A binder for this bacterial NUDIX hydrolase faces a chemically mixed site. Exposed phenylalanines, which favor a nonpolar cover, lie among charged side chains and loop backbone, which need polar partners once water is displaced. The binder here is a nanobody, and all structures and outcomes described are model predictions rather than measurements.

Target: MAGFNLRVYGLVINEQQEILLSDERRSGISFTKFPGGGVNENEGILDALHREFREELGSDILSSSFFYFNDFYQNSAFRKEDSLVVFYYLVKIKSDFQLPKGDDLPLGSNDPSDFERFRWVPLKGFMEELLTFPLDREAMKKLIAFHLQ

Starting nanobody: QVQLVESGGGLVQAGGSLTLSCVASGRTSDIPIMGWFRQAPGKEREFVAAILLVNGTTNYADSVKGRFTISRDDAKNTVYLQMNSLKPEETAVYYCAAISLFGSSSSRKNDEYWGQGTQVTVSS

Backbone model:
């Protein structure tokens, strides 16, 4: 049976016109995305966004407004029946927010090194290739177009 | 949830070749990374190879670079490990692993899924 996989991410732009990105490494492979994650059963999309920000950033969301979702069909390469739907919200957090320290993981061990960390990246001259996933790149293209108006 | 089933293990002479397969089923649309690990008797499980499914980027343990190749067949939800020039010290149970981006309510940890393993025995 085909199913829907729902995810929600926050687009956080600070006063310096920088956007907040999340870097993650698993099994020596790195990927970059927006803060956020999956929408669990029995929670709303905004509930999930608030939960993910508390869990990942240690921060409450002061305000949010809907920005974009992929209104086209996006299947998994592994299962054509499954649909991926990703919601992107413009998010404001407190002005004195400080980036959390990333998890310290052994980088020289025989085990794969894992980490999650956050960084601010300027909107000016943003290269969509910094984002690993095609849906995030689409959202970023729309955000840049919106911001330049 | 994701289920992983390995196959293709067996007995092979040193210097020989073997292809392992890992078939993934369930909620596979949220799996960004699949990989292979191995565990010899009395040793800790060690990394062998991984692939980022969105663009095919790979990573290999130094001990297998140039001899092992990880690849995928998107239509069959299958990842392969081609093992060439096998050495007796590579005798181990080989496990397929997957990392899901579908988050749980517990912290920022992504879910990890493991297969049951397939035995590879390399005779001298």
């Amino acid at each position: 049976m085909a199913g829907f996989n729902l995810r929600v991410y926050g687009l956080v732009i600070n006063e310096q016109q920088e956007i907040l990105l999340s870097d993650e490494r698993r099994s020596g492979i790195s990927f970059t995305k927006f803060p956020g994650g999956g929408v669990n059963e029995n929670e709303g999309i905004l509930d999930a966004l608030h939960r993910e920000f508390r869990e990942e950033l240690g921060s409450d969301i002061l305000s949010s407004s809907f920005f974009y979702f992929n209104d086209f069909y996006q299947n998994s390469a592994f299962r054509k029946e499954d649909s991926l739907v990703v919601f992107y919200y413009l998010v404001k957090i407190k002005s004195d927010f400080q980036l959390p320290k990333g998890d310290d993981l052994p980088l020289g061990s025989n085990d794969p090194s894992d980490f999650e960390r956050f960084r601010w990246v300027p909107l000016k001259g943003f290269m969509e290739e910094l984002l690993t996933f095609p849906l995030d790149r689409e959202a970023m293209k729309k955000l840049i177009a919106f911001h330049l108006q | 949830q994701v289920q992983l089933v390995e196959s293709g293990g067996g007995l092979v002479q040193a210097g020989g070749s073997l292809t392992l397969s890992c078939v993934a089923s369930g909620r596979t649309s949220d799996i960004p990374i699949m990989g292979w690990f191995r565990q010899a008797p009395g040793k800790e499980r060690e990394f062998v190879a991984a692939i980022l499914l969105v663009n095919g980027t790979t990573n290999y343990a130094d001990s297998v670079k140039g001899r092992f190749t990880i690849s995928r067949d998107d239509a069959k939800n299958t990842v392969y490990l081609q093992m060439n020039s096998l050495k007796p010290e590579e005798t181990a149970v080989y496990y397929c692993a997957a990392i899901s981006l579908f988050g749980s309510s517990s912290s920022r940890k992504n879910d990890e899924y493991w297969g049951q393993g397939t035995q590879v025995t390399v005779s001298s």

Numbering runs sequentially along each chain, not by an antibody scheme. Edits always refer to the binder.

At the start, the binder's framework, CDR1 and CDR2 surround target F78, while binder I33 and L52 cover target I29. In CDR3, R108 and E112 form salt bridges with target E116 and R26, respectively. Each mutant is made from and compared with the working design, the best up to that point.

## Mutant 1: position 59

N59→L is computed to be strongly unfavorable. This CDR2 asparagine hydrogen-bonds to the backbone of target S27 and rests against G28. Leucine is similar in size but cannot make that bond, which may be why the mutant has no reliable placement.

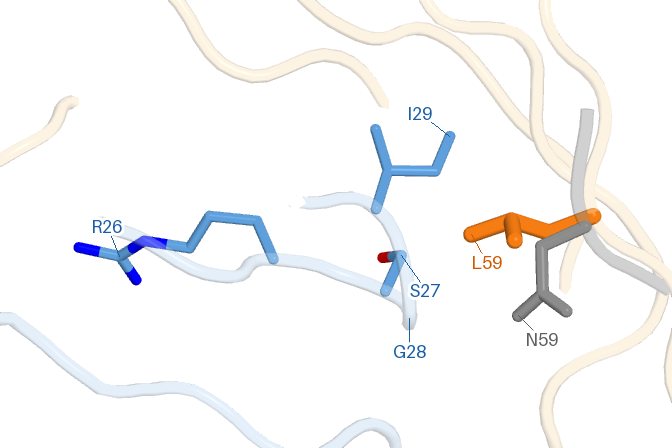
N59→L near target R26, S27, G28 and I29, with the old side chain gray, the new one orange and target residues blue. Here and below, any dashes link polar atoms that lie close in one sampled model; only those that persist from model to model count as bonds in the text.

## Mutant 2: position 101

With L101→M, the modelled interaction gets stronger. The CDR3 leucine touches target F31; methionine also reaches K33 and F133, probably because it is longer and more flexible. The binder resettles, and the backbone of its S100 and F102 gains hydrogen bonds to target R26 and E24, respectively. This becomes the working design.

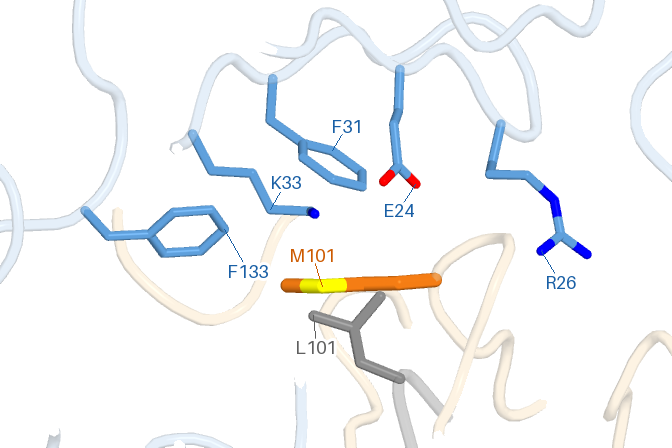
L101→M with target E24, R26, F31, K33 and F133.

## Mutant 3: positions 27, 52 and 106

R27→Q, L52→I and S106→T make the modelled interaction much weaker, leaving the binding mode uncertain. Binder R27 and S106 only graze the target, whereas L52 in CDR2 lies against target I29. Isoleucine's earlier branch might fit poorly there, though no edit is isolated.

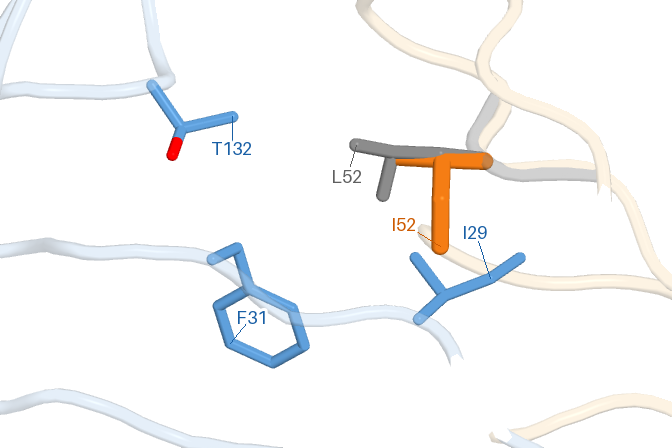
L52→I beside target I29, F31 and T132.

## Mutant 4: positions 33, 102 and 105

Together, I33→N, F102→Y and S105→A are computed to be highly unfavorable, and no dependable complex emerges. Polar groups enter where binder I33 covers target R26 and I29 and where F102 nestles among target R26, P106 and F115. Alanine also removes the hydroxyl that bonds to target N40. Any of these could contribute.

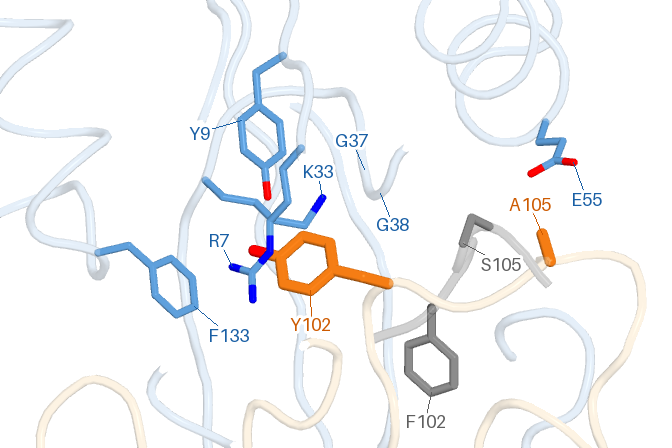
F102→Y and S105→A near target K33, G37, G38, E55 and F133.

## Mutant 5: positions 59, 101 and 106

The modelled interaction weakens sharply with N59→Y, M101→W and S106→H. All three introduce rings, and no clear placement remains. Tyrosine replaces the amide bonded to target S27, and rigid tryptophan may not follow methionine's path between target F31, K33 and F133.

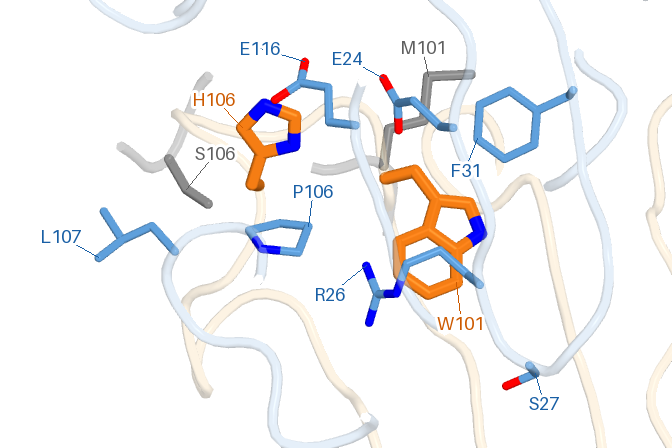
M101→W and S106→H near target E24, R26, F31 and L107.

## Mutant 6: positions 26, 33, 52 and 110

G26→R, I33→V, L52→F and N110→V are computed to be very unfavorable, with no trustworthy pose. The edits reshape the cover over target I29, add bulk where the binder backbone bonds to target R79, and remove an amide bonded to target R26 and G108. Their effects cannot be separated.

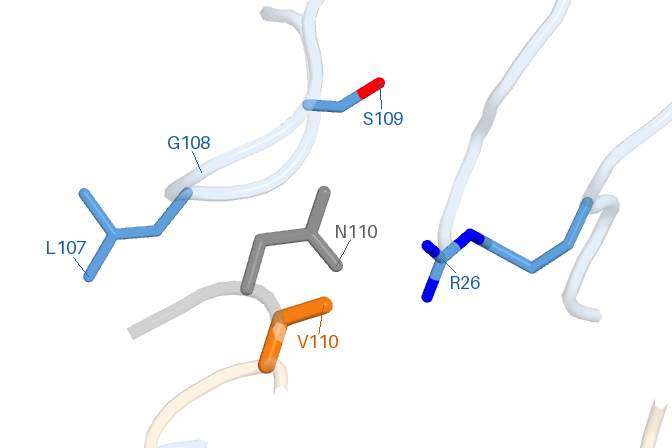
N110→V beside target R26, L107, G108 and S109.

## Mutant 7: positions 59, 99, 104 and 112

Combining N59→D, I99→W, S104→R and E112→H leaves the modelled interaction far weaker and its geometry unresolved. Target R26 stands to lose its salt bridge with binder E112 while its neighbor I99 grows bulkier. Aspartate at 59, unlike asparagine, cannot donate a hydrogen bond to the target backbone.

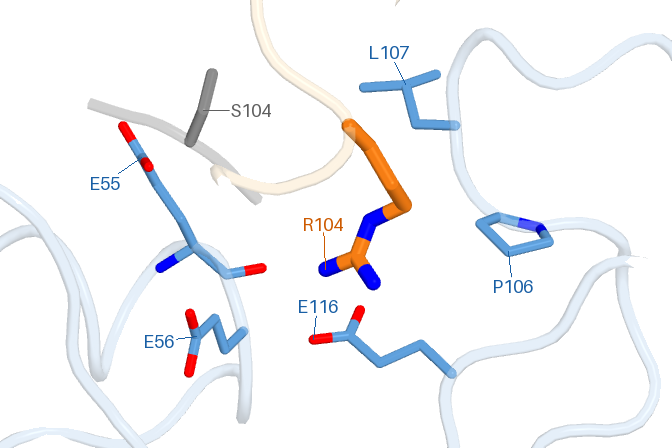
S104→R near target E55, E56, P106, L107 and E116.

## Mutant 8: positions 59, 100, 102 and 110

N59→L, S100→Y, F102→V and N110→S are computed to be strongly unfavorable. The three CDR3 edits alter residues touching target R26, and valine lacks phenylalanine's broad face. However, N59→L alone already leaves the binder without a reliable placement, so the same result here says little about the others.

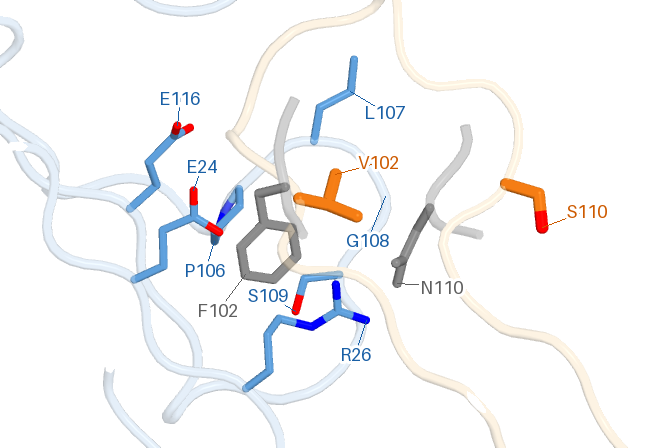
F102→V and N110→S near target E24, R26, P106 and G108.

## Mutant 9: position 105

S105→G weakens the modelled interaction. The CDR3 serine lies against target G38 and bonds to N40 through side chain and backbone; glycine merely brushes target E55. As the binder moves, its M101 leaves target F31, and its backbone bonds to target R26 and E24 disappear. Serine therefore seems to steady the loop.

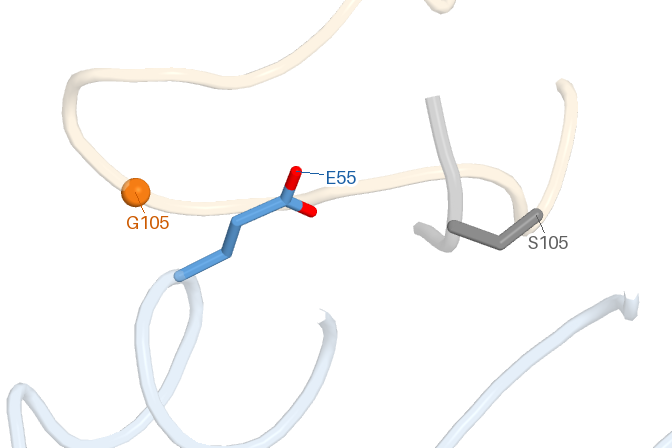
S105→G with target E55.

## Mutant 10: positions 26, 30, 34 and 50

For G26→E, D30→L, M34→L and A50→V, the modelled interaction gets much weaker. The binder docks differently: V50 meets target Y73, and the other edited residues make no lasting contact. Losing the salt bridge from binder D30 to target R7 and the backbone bond from G26 to target R79 plausibly unmoors CDR1.

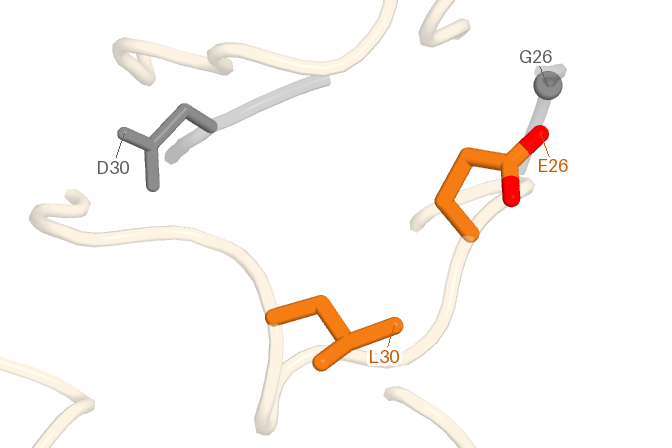
Close-up of D30→L and G26→E, with no target residue drawn.

## Mutant 11: positions 29, 33 and 59

The set S29→R, I33→V and N59→D is computed to be highly unfavorable and yields no settled pose. Arginine adds bulk and charge near target N5, valine shortens the contact with target I29, and aspartate again replaces the amide facing target S27. The cause cannot be narrowed to one edit.

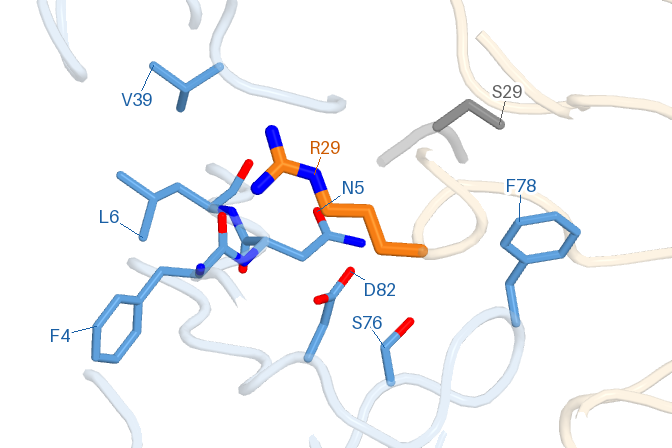
S29→R near target F4, N5, S76, F78 and D82.

## Mutant 12: positions 53, 101, 107 and 110

L53→V, M101→L, S107→P and N110→D greatly weaken the modelled interaction, and the placement becomes uncertain. Returning to leucine undoes the earlier gain, but the starting design docks with it, so other edits probably contribute. Valine may fall short of target A77 and F78, while proline constrains CDR3.

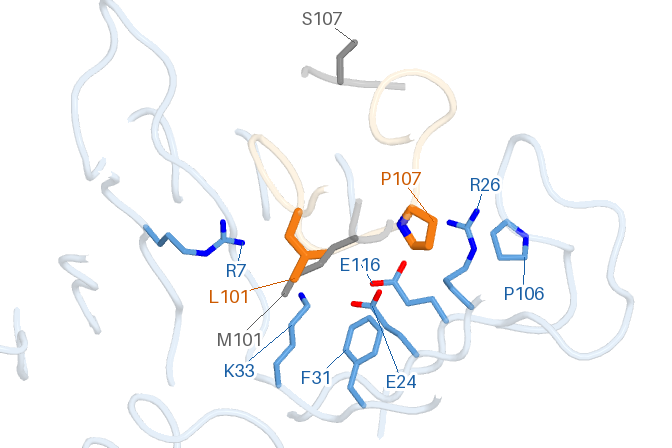
M101→L and S107→P near target R26, F31, K33 and P106.

## Mutant 13: positions 28, 52 and 108

T28→S, L52→E and R108→Q are computed to be very unfavorable, leaving no credible pose. In the working design, binder T28 and R108 only skim the target. The likeliest problem is a charged glutamate where leucine covers nonpolar target I29, although that edit is not tested alone.

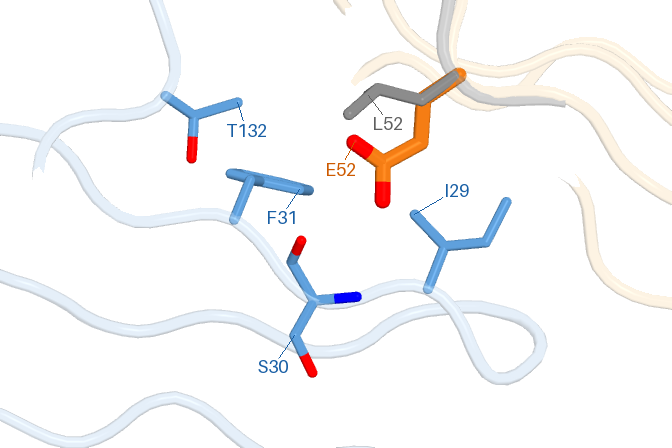
L52→E beside target I29, S30, F31 and T132.

## Mutant 14: position 59

With N59→R, the modelled interaction becomes far weaker and the binder cannot be reliably placed. Arginine can donate hydrogen bonds, but is probably too long to reproduce asparagine's bond to the backbone of target S27. Taken with the leucine result, this suggests that both size and polarity matter.

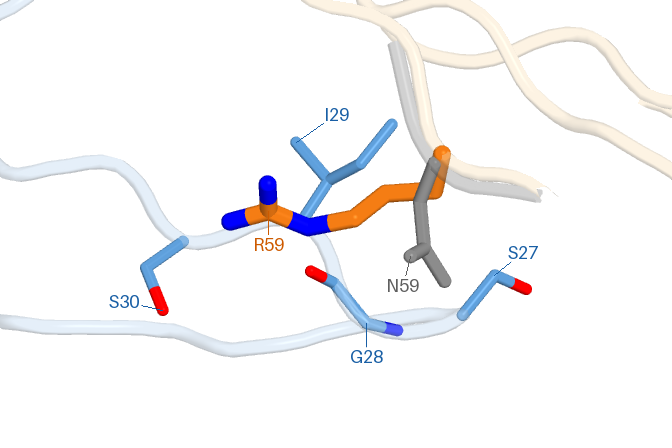
N59→R beside target S27, G28, I29 and S30.

## Mutant 15: positions 27, 33, 53 and 105

R27→Q, I33→D, L53→Y and S105→L are computed to be strongly unfavorable, with no defined binding mode. Aspartate puts charge against target I29, tyrosine may crowd target A77 and F78, and leucine lacks the hydroxyl bonded to target N40. The blame may be shared.

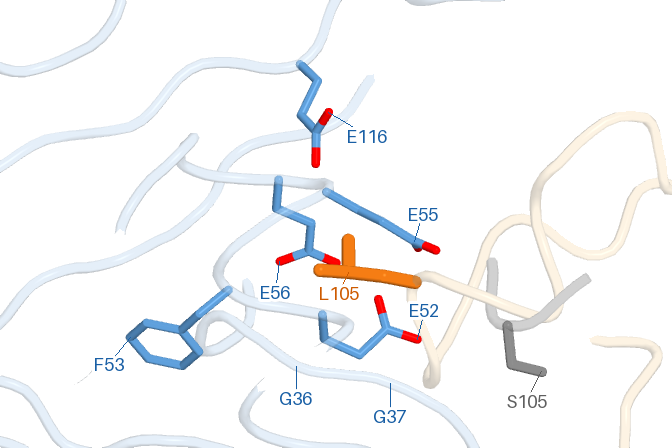
S105→L near target G37, E52, E55 and E56.

## Mutant 16: positions 51, 53, 59 and 110

I51→Y, L53→F, N59→Y and N110→H leave a much weaker modelled interaction of uncertain geometry. The CDR2 edits bring aromatic bulk near target S27, I29 and F78, and histidine replaces the amide bonded to target R26. Crowding is plausible, as is the loss of binder N59.

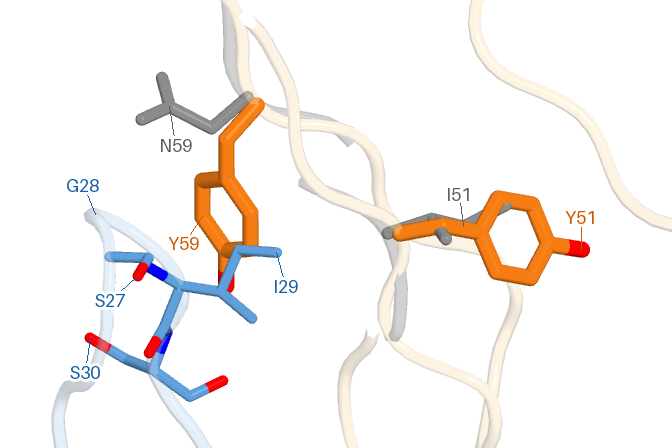
N59→Y and I51→Y near target S27, G28, I29 and S30.

## Mutant 17: positions 28, 107 and 110

T28→S, S107→G and N110→S are computed to be favorable. In CDR1, a glancing contact with target N5 becomes a backbone hydrogen bond from binder S28, and S29 gains one to target R7. Binder G107 and S110 make no persistent contact, so the asparagine's bonds to target R26 and G108 appear dispensable. The closer CDR1 fit may outweigh their loss, though no edit is isolated. All three enter the working design.

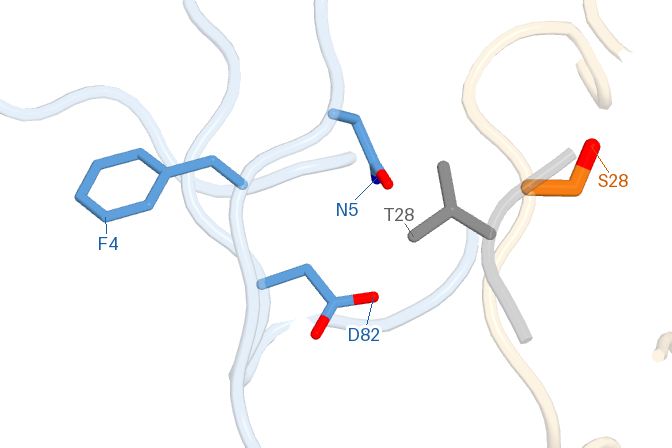
T28→S with target F4, N5 and D82.

## Mutant 18: positions 29, 106, 109 and 111

With S29→A, S106→R, K109→E and D111→Y, the modelled interaction gets stronger. Three CDR3 positions with little or no previous contact now engage: R106 bonds to the backbone of target E56 and lies along L105, E109 meets target N110, and Y111 rests on and bonds to target S27.

The binder readjusts, so that A29 loses serine's bond to target R7 and M101 leaves target F31, while binder G26 and R27 gain backbone bonds to target R79. The wider CDR3 contact may explain the gain, but credit belongs to the set, which is carried forward.

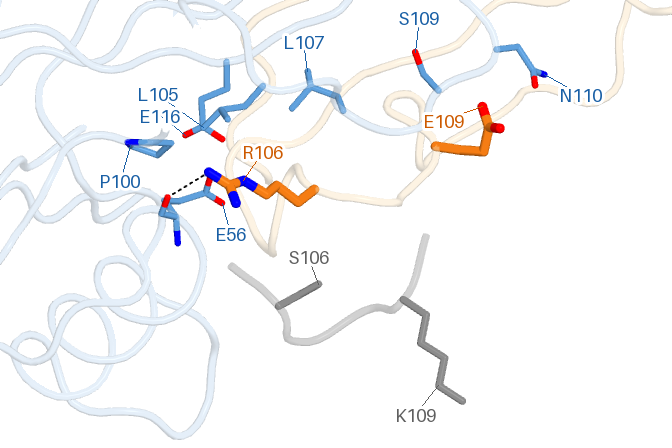
S106→R and K109→E with target E56, L105, L107 and N110.

## The resulting design

The best design combines the edits of mutants 2, 17 and 18. Its interface is confidently modelled, and its predicted interaction is much stronger than the starting design's.

Final nanobody: QVQLVESGGGLVQAGGSLTLSCVASGRSADIPIMGWFRQAPGKEREFVAAILLVNGTTNYADSVKGRFTISRDDAKNTVYLQMNSLKPEETAVYYCAAISMFGSSRGRESYEYWGQGTQVTVSS

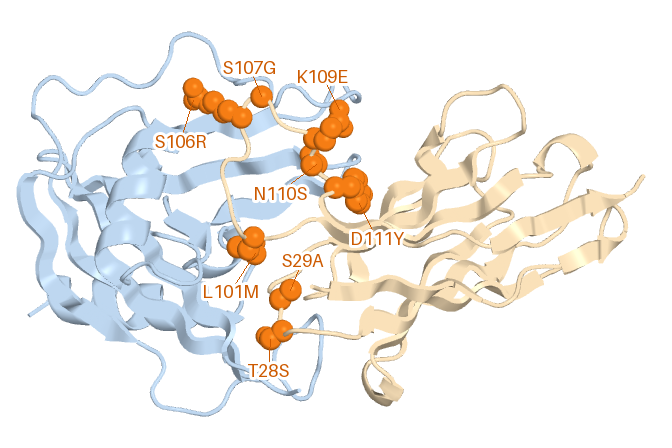
The whole complex, with the target pale blue, the binder pale orange and side chains that differ from the start as orange spheres.

## What this target wants

The predictions favor nonpolar cover over the target's exposed hydrophobic groups. Binder V2, A24, I31, M34 and L53 surround target F78; I33 and L52 cover target I29 and F31; and V54 meets target F133 and P134. Charge or extra bulk at binder 33, 52 and 53 looks risky, although the evidence comes only from combined edits.

Around these patches, the models favor well-placed polar partners. The clearest is binder N59 at the backbone of target S27, since every mutant replacing it is computed to be much weaker. Binder D30 and R27 pair with target R7 and E41, respectively, and a small S28 bonds to target N5 and D82.

In CDR3, single edits support flexible methionine over leucine at 101 and serine over glycine at 105, though the loop's contacts change as it moves: binder M101 and F102 end up beside target G38. Long, polar R106 and E109 and aromatic Y111 are favored as part of a set. Above all, the predictions argue against giving up the compact amide at binder position 59 or loosening CDR3 with glycine at 105.